The target was an RloB domain-containing protein from Pseudomonadota.

Target sequence: MRRPQRRRIPQRRRLFVGCEGESERGYGAFLTRLIEDQQLAVHLDLVVLQPGGGDPCGIVELAARRIAQKQKSRGEPYDRKIVLLDADRLGAVPERDQRLFQLSRRENIHLVWQRPCHEATLLHHIDGCERLDPQSTAGALRELRRRWNDYQKGMSANRLAERLDLDAVHRAAAVEQDLAVFLTEIGLVR

Starting nanobody, numbered sequentially along the chain: QVQLQESGGGLVQAGGSLRLSCAASERIFSAQIMGWFRQGPGKEREFAAAIYSYGDFTYYADSVKGRFTISRDNDKNTVYLQMNSLKPDDTAVYYCAAAFISSSRRGLSASGFSYWGQGTQVTVSS

Folding the sequences together gives this model.
């Protein structure tokens, strides 16, 4: 009866989300809408990583630097660190691939590989497209636009939400294992 | 050169326990996913458990969930499979596996893993 329930509102878990480009940032912003709709105590700090033509190792190196800078300026660490990456450049320089995996392990960064690219990941959100396996970025975009006529790179969260919803996210998680780990960290997938 | 090496297999009575170890080279241990598969007599190789290098995430096949525990020791570049409450149906060759990139679009399947150990036999007697 005493001691009102005037409790400190639980702090949101802060996740670093490195985005290879604006398309991933738009997707992250769409996920933020779902987080808010589900009342999850998570904040996605969406950071565009633009090393110009970048290879995966360079993107992860930039992510590590940006994480360090943001933790210093905010005075507290991120709870989790994620980077979304296109897989189409992996394998070109094996020593740099090895360095990126060692760096991601050392810095505790989870890599969400989009194979071959972001548009293939989006394609797996579309009902009936879970088994499609486009082998090129151009092929992925073609298959996506066949089902999503007005799709454009860098779409806003509002435009993505016209076509995607929580059920779509669950569909993609069933076939996108790295994405499923990230979505589980958020609490959108169980 | 040996990239993944399993150990700890053997003969155990039903209800017993075993711990399998998978020692990995430094290069392979940086893989994003490591796990255990098993192949019983006359059966296809099937997923048992996996762990991400991002140490908070483990996955289990329904048939082993609650009985098996996967873990990793970063100082020893080793992944473990603690197997409790063993049943005759757990009899199999157990393989350690690793993948640098998630390659399976339908969850964790053997086709998604590029690196494999030679296997260690586990036999559970009734």
């Amino acid at each position: 009866m005493r001691r009102p329930q005037r409790r400190r509102i639980p702090q949101r878990r802060r996740l670093f989300v490195g985005c290879e480009g604006e398309s991933e940032r738009g997707y992250g912003a769409f996920l933020t809408r779902l987080i808010e709709d589900q009342q999850l105590a998570v904040h996605l700090d969406l950071v565009v990583l633009q090393p110009g033509g970048g290879d995966p190792c360079g993107i992860v190196e930039l992510a590590a630097r940006r994480i360090a800078q943001k933790q210093k300026s905010r005075g507290e660490p991120y709870d989790r660190k994620i980077v979304l990456l296109d897989a189409d450049r992996l394998g070109a320089v094996p020593e740099r691939d090895q360095r990126l995996f060692q760096l991601s392990r050392r810095e505790n960064i989870h890599l969400v590989w989009q194979r071959p690219c972001h548009e293939a990941t989006l394609l797996h959100h579309i009902d009936g497209c879970e088994r499609l396996d486009p082998q090129s970025t151009a092929g992925a975009l073609r298959e996506l636009r066949r089902r999503w006529n007005d799709y454009q790179k860098g779409m806003s969260a509002n435009r993505l939400a016209e076509r995607l919803d929580l059920d779509a996210v669950h569909r993609a998680a069933a076939v996108e294992q790295d994405l499923a780990v990230f979505l589980t960290e958020i609490g959108l997938v169980r | 050169q040996v990239q993944l090496q399993e150990s700890g297999g053997g003969l155990v009575q039903a209800g017993g326990s075993l711990r399998l170890s998978c020692a990995a080279s430094e290069r392979i241990f940086s893989a994003q996913i490591m796990g255990w598969f098993r192949q019983g007599p006359g059966k296809e190789r099937e997923f048992a458990a996996a762990i991400y290098s991002y140490g908070d995430f483990t996955y289990y096949a329904d048939s082993v969930k609650g009985r098996f525990t996967i873990s990793r020791d970063n100082d020893k570049n080793t992944v473990y499979l603690q197997m409790n409450s063993l049943k005759p149906d757990d009899t199999a060759v157990y393989y350690c596996a690793a993948a640098f990139i998630s390659s399976s679009r339908r969850g964790l399947s053997a086709s998604g893993f590029s690196y494999w150990g030679q296997g260690t036999q586990v036999t559970v007697s009734s």

All structures here were computed, and every statement about binding rests on a prediction for the interface, with nothing measured.

## Mutant 1: I33D

The edit I33D put an acid in CDR1, where the nanobody's isoleucine had no steady contact with the target. By the model, this mutant was far less likely to bind, and the starting design remained the baseline. No reliable complex was predicted. Lost contacts could not explain this, though the charge may have disturbed the loop or been unwelcome near the target's D178.

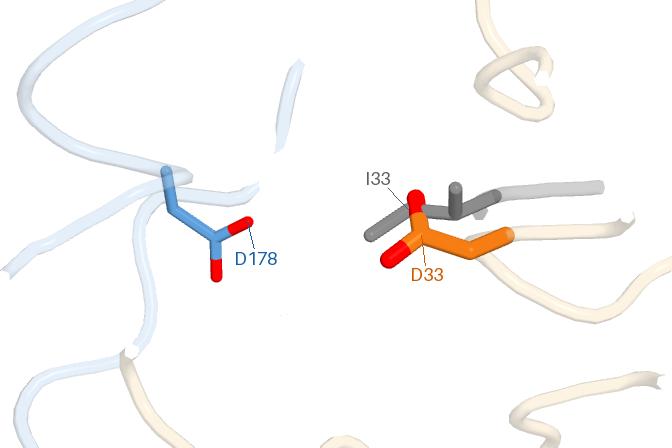
I33D beside target D178, with the old side chain in gray, the new one in orange and the target's residue in blue. These views use one predicted model apiece and draw its polar contacts as dashes; the text counts only contacts that most of the models share.

## Mutant 2: Y52R

Y52R replaced a CDR2 tyrosine that lay against target H110, Q177 and V181 and hydrogen-bonded to D178. The edit was expected to enhance affinity and was carried into the baseline.

R52 formed a salt bridge with D178 and still touched V181, so pairing the acid with a positive charge probably outweighed the lost ring contacts. Nearby, the nanobody's Q32 left target L111 for a hydrogen bond to W113. Its Y54 gained contact with target I109 and switched its hydrogen bond from R80 to E185.

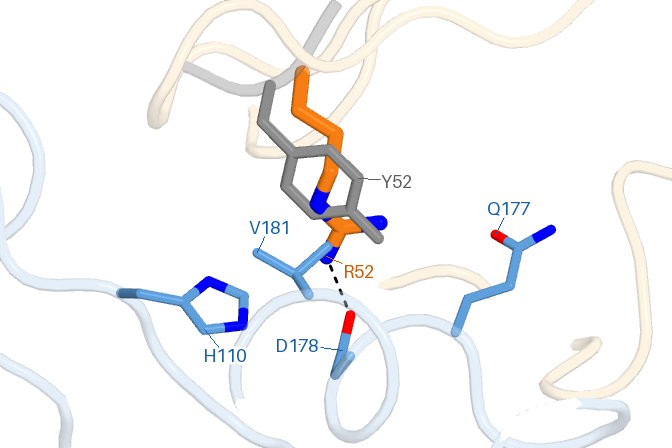
Y52R with target H110, Q177, D178 and V181.

## Mutant 3: Q32Y, Y54I, F100L

This mutant changed all three CDRs. Q32Y replaced the hydrogen-bond partner of target W113, and F100L the ring resting on target F101. Y54I removed a tyrosine that touched target N108, I109, H110, V181 and E185 and hydrogen-bonded to E185.

A large reduction in affinity was expected, and none of the edits was kept. The model could not place the nanobody with confidence, and no single edit could be blamed.

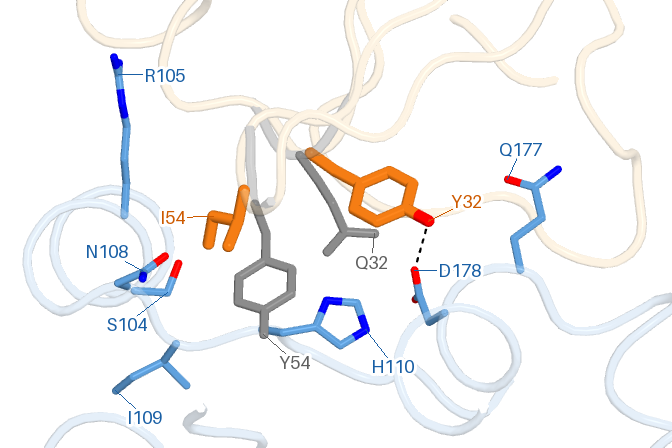
Y54I and Q32Y with target residues including N108, I109, H110 and D178.

## Mutant 4: Y54F, S102N, L108R

Y54F removed the hydroxyl that bonded to target E185. In CDR3, S102N changed a serine with a backbone hydrogen bond to target R115, and L108R a leucine lying against target Q177. The model rated the combination much less likely to bind, so the baseline stood.

F54 kept the tyrosine's packing and added target R80, but lacked the hydrogen bond. N102 only grazed R115, R108 found no lasting partner, and the nanobody's S30 lost contact with target F101. Any of these losses could have contributed.

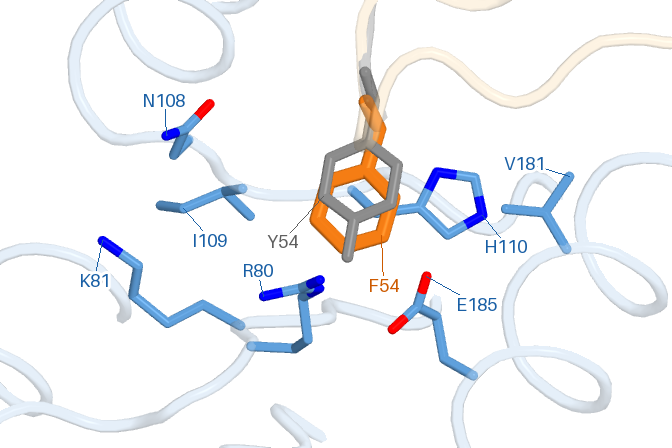
Y54F with target R80, N108, I109, H110, V181 and E185.

## Mutant 5: F100L

Here F100L was made alone, replacing the CDR3 ring that rested on target F101. It was expected to reduce affinity and was dropped. L100 made only marginal contact with F101, which suggested that a smaller aliphatic side chain was a poor substitute for contact between two aromatic rings.

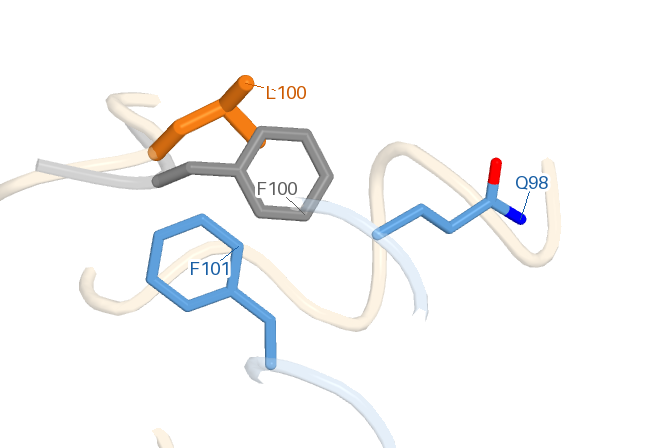
F100L with target Q98 and F101.

## Mutant 6: Y54R

Y54R put arginine in place of the CDR2 tyrosine that spanned target N108, I109, H110, V181 and E185. Binding became far less likely, by the model, and the baseline kept Y54.

No dependable pose emerged. Arginine could in principle have paired with E185, but it probably could not reproduce the ring's fit, and target R80 and K81 were close enough that they may have repelled it.

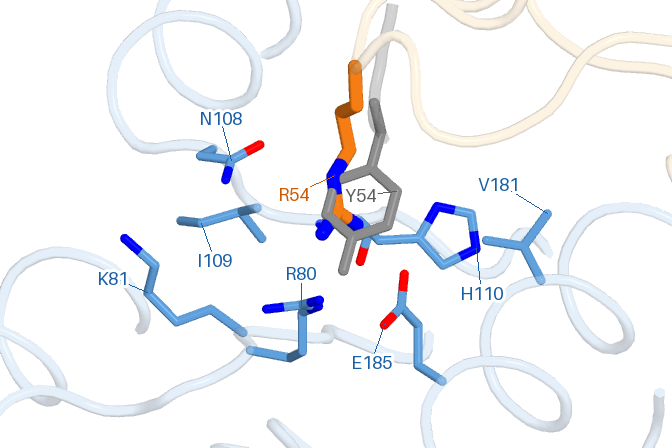
Y54R laid onto the baseline's pose, with target R80, K81, H110, V181 and E185.

## Mutant 7: E26N, Q32M, Y54N

In CDR1, E26N changed a residue with no regular target contact, and Q32M removed the amide that bonded to target W113. Y54N shortened the CDR2 side chain that covered target H110 and V181 and bonded to E185.

Together they were expected to reduce affinity sharply and were discarded. The binding mode was left uncertain. Losing the Q32 amide or the Y54 ring could each have mattered, but the effects were not separated.

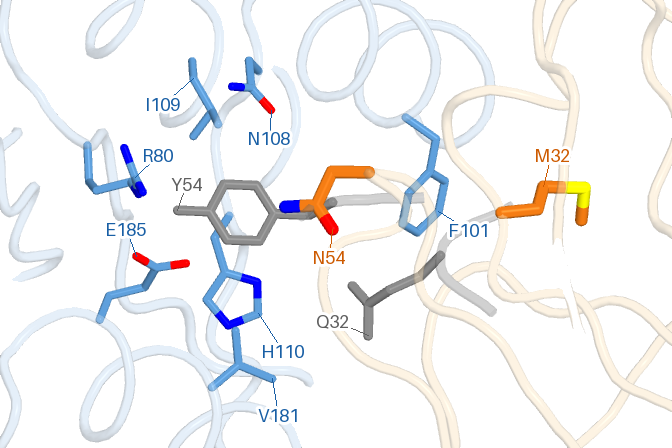
Y54N and Q32M laid onto the baseline's pose, with target R80, F101, H110, V181 and E185.

## Mutant 8: F29W

F29W enlarged the CDR1 ring that lay against target R105. The mutant was about as likely to bind as the baseline, by the model, and was not adopted.

W29 kept that packing and added a backbone hydrogen bond with the same arginine, while the nanobody's own R105 stopped packing against target R115. Either aromatic ring seemed to serve as a flat surface for the target's arginine.

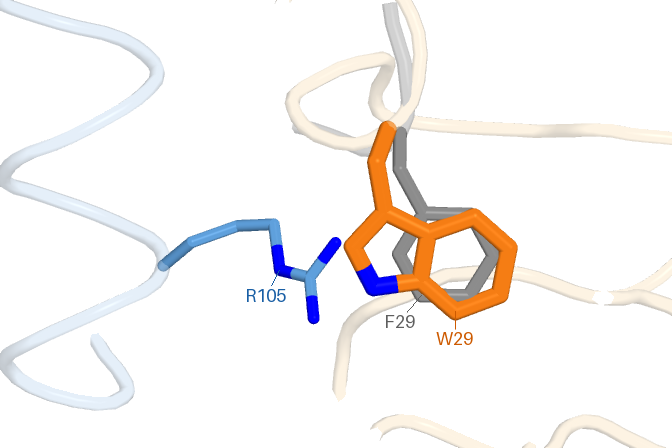
F29W with target R105.

## Mutant 9: F100V

F100V substituted a small, branched side chain for the CDR3 phenylalanine touching target F101. Expected affinity fell steeply, and F100 stayed.

V100 still touched F101. The nanobody even gained a hydrogen bond from Q32 to the target's L111 backbone and a contact between its S104 and target Q177, so the contacts did not account for the drop. Taken with F100L, the result suggested that the ring's size or shape mattered beyond simply reaching F101.

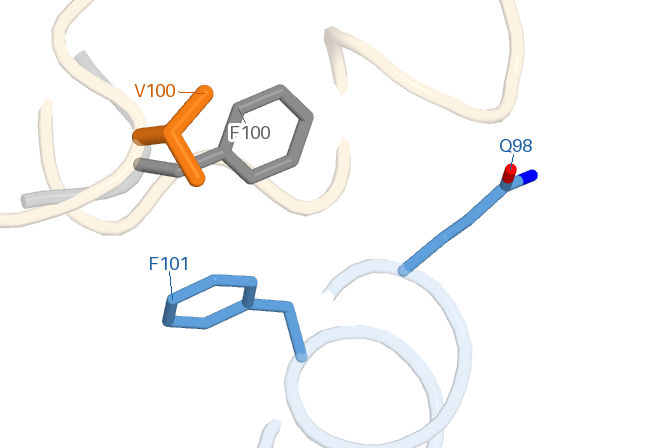
F100V with target Q98 and F101.

## Mutant 10: R27L, S30T, I101P

In CDR1, R27L replaced an arginine that touched and hydrogen-bonded to target Q98, and S30T added a methyl to a serine against target F101 and Q102. In CDR3, I101P replaced an isoleucine against target L90, W113 and R115. This mutant was more likely to bind, by the model, and became the baseline with all three edits.

L27 lay against Q98 and Q102, and T30 extended the serine's contacts to target R105. P101 kept L90 and W113 and exchanged R115 for F101. The nanobody's Q32 again touched target L111, and its framework N74 bonded to target R105. Meanwhile the nanobody's R105 lost its contacts with target R115, including an unfavorable approach of like charges.

Broader packing on the target's helix, a stiffer CDR3 and less repulsion could all have helped, but no edit was tested alone.

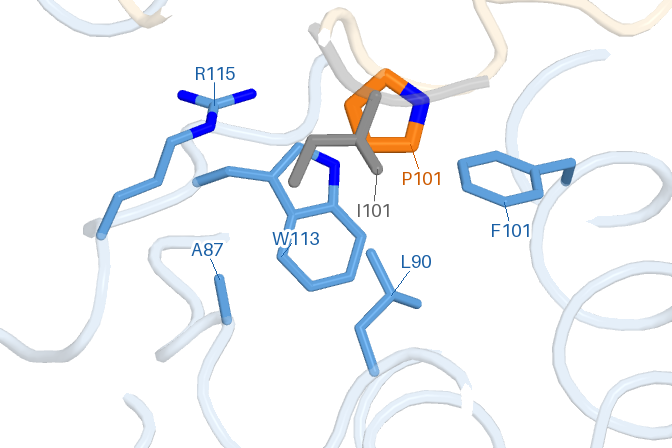
I101P with target A87, L90, F101, W113 and R115.

## Mutant 11: Y54H

Y54H put a smaller, more polar ring at the CDR2 position that now touched target N108, H110, V181 and E185 and bonded to E185. The model made it far less likely to bind, leaving the baseline unchanged. No credible pose was found. Although histidine is aromatic and can hydrogen-bond, it may have been too short to cover this patch and reach E185.

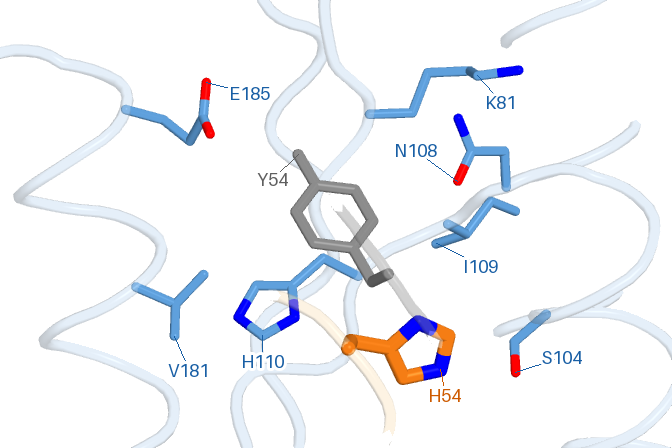
Y54H with target K81, N108, H110, V181 and E185.

## Mutant 12: I33V, Y59F, F100L

I33V trimmed a CDR1 residue that only brushed target Q177, Y59F removed the hydroxyl from a CDR2 ring against Q177, and F100L again replaced the partner of target F101. The set was expected to reduce affinity greatly and was rejected.

The complex could not be modelled reliably. F100L had been unfavorable alone on the previous baseline and probably contributed, but the roles of the other two edits remained unknown.

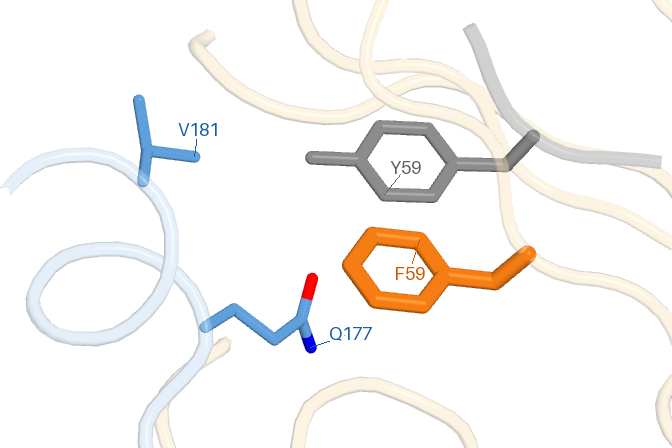
Y59F with target Q177 and V181.

## Mutant 13: F29W, F57K, F100V

F29W enlarged the ring on target R105, and F100V shrank the one on target F101. F57K put a charge in CDR2 where phenylalanine lay across target V181, T184 and E185. By the model, the mutant was much less likely to bind, and it went no further.

It had no convincing docked position. On the previous baseline F29W had been neutral and F100V very costly, so the valine might have been enough to explain this. Lysine at 57 could not be judged separately.

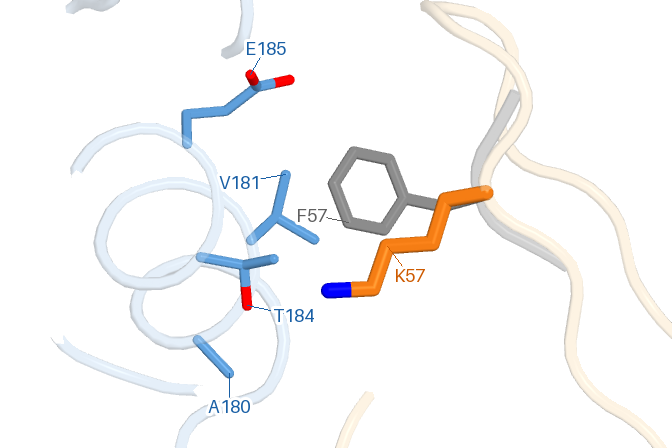
F57K laid onto the baseline's pose, with target A180, V181, T184 and E185.

## Mutant 14: L27I

L27I swapped the CDR1 leucine against target Q98 and Q102 for its isomer. A large loss of affinity was expected, and leucine was retained.

The model settled on no trustworthy pose, which the modest contacts of L27 did not explain. Branching next to the backbone, absent in both leucine and the original arginine, may have altered the loop's shape.

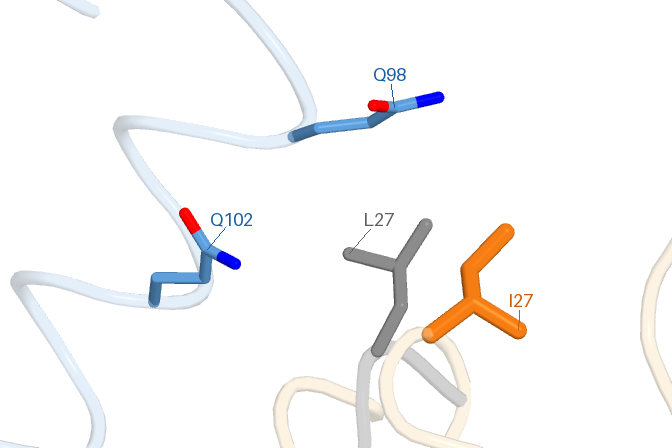
L27I laid onto the baseline's pose, with target Q98 and Q102.

## Mutant 15: Y54Q

Y54Q introduced a flexible amide where the CDR2 tyrosine packed against target N108, H110 and V181 and bonded to E185. This edit was expected to reduce affinity severely and was set aside. The nanobody's placement was again unresolved. As with arginine and histidine, the ability to donate a hydrogen bond apparently could not make up for tyrosine's shape.

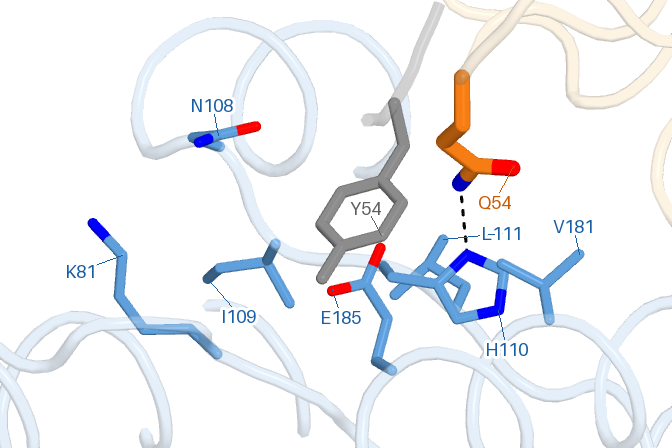
Y54Q with target K81, N108, H110, V181 and E185.

## Mutant 16: Y54F, P101G, S111G

Y54F removed the hydroxyl bonded to target E185. In CDR3, P101G stripped away the ring against target L90, F101 and W113, and S111G changed a serine with no consistent target contact. Binding was far less likely, by the model, and the baseline held.

No well-defined complex resulted. Two glycines may have loosened CDR3, on top of the lost packing and hydrogen bond, but these causes could not be told apart.

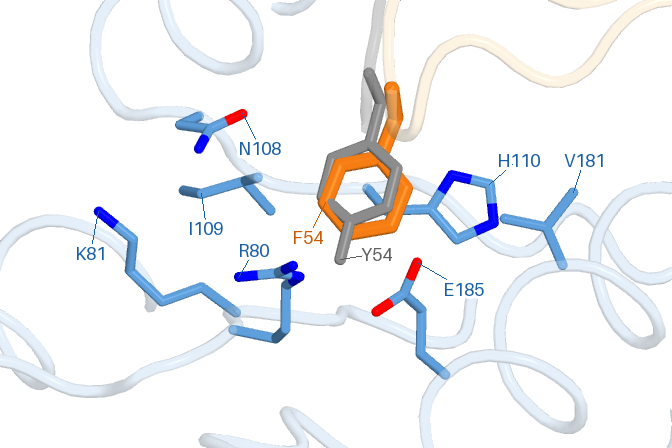
Y54F with target R80, N108, H110, V181 and E185.

## The resulting design

The best design was mutant 10, carrying R27L, S30T, Y52R and I101P. It had a confidently predicted interface and was more likely to bind than the starting nanobody, by the model.

Its sequence: QVQLQESGGGLVQAGGSLRLSCAASELIFTAQIMGWFRQGPGKEREFAAAIRSYGDFTYYADSVKGRFTISRDNDKNTVYLQMNSLKPDDTAVYYCAAAFPSSSRRGLSASGFSYWGQGTQVTVSS

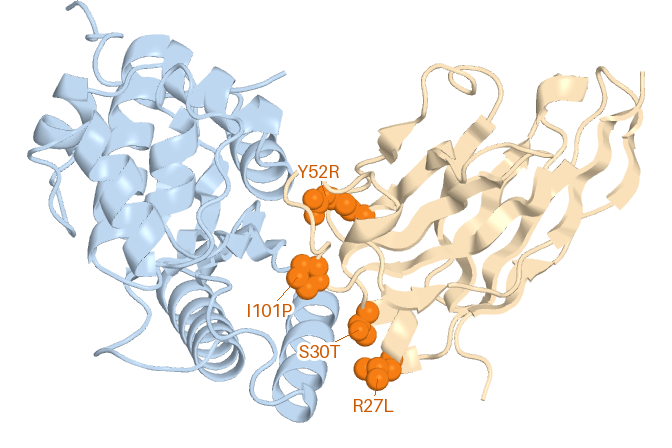
The whole final complex, with the target in pale blue, the nanobody in pale orange and the side chains that differ from the start as orange spheres.

## What the predictions favored

In CDR2, the predictions favored arginine at 52 opposite target D178, the only improvement traced to a single edit. They also favored tyrosine at 54, covering target N108, H110 and V181 and bonding to E185. Every mutant that changed it fared far worse, although only arginine, histidine and glutamine were tried alone. The nanobody's F57 and Y59 added packing on the target helix from Q177 to E185, but neither was changed in isolation.

Around target F101, the model preferred an aromatic ring at nanobody position 100. The set L27, T30 and P101 suited the target's Q98 to R105 helix and neighboring L90 and W113, while position 29 accepted phenylalanine or tryptophan against target R105. The final model also retained hydrogen bonds from the nanobody's Q32 to target W113 and the L111 backbone, and a salt bridge from its R105 to target D133.

The predictions argued against replacing Y54, using leucine or valine at 100, and placing aspartate at 33 or isoleucine at 27. Those last two showed that a position with few contacts, or a seemingly conservative edit, could still carry a large predicted cost.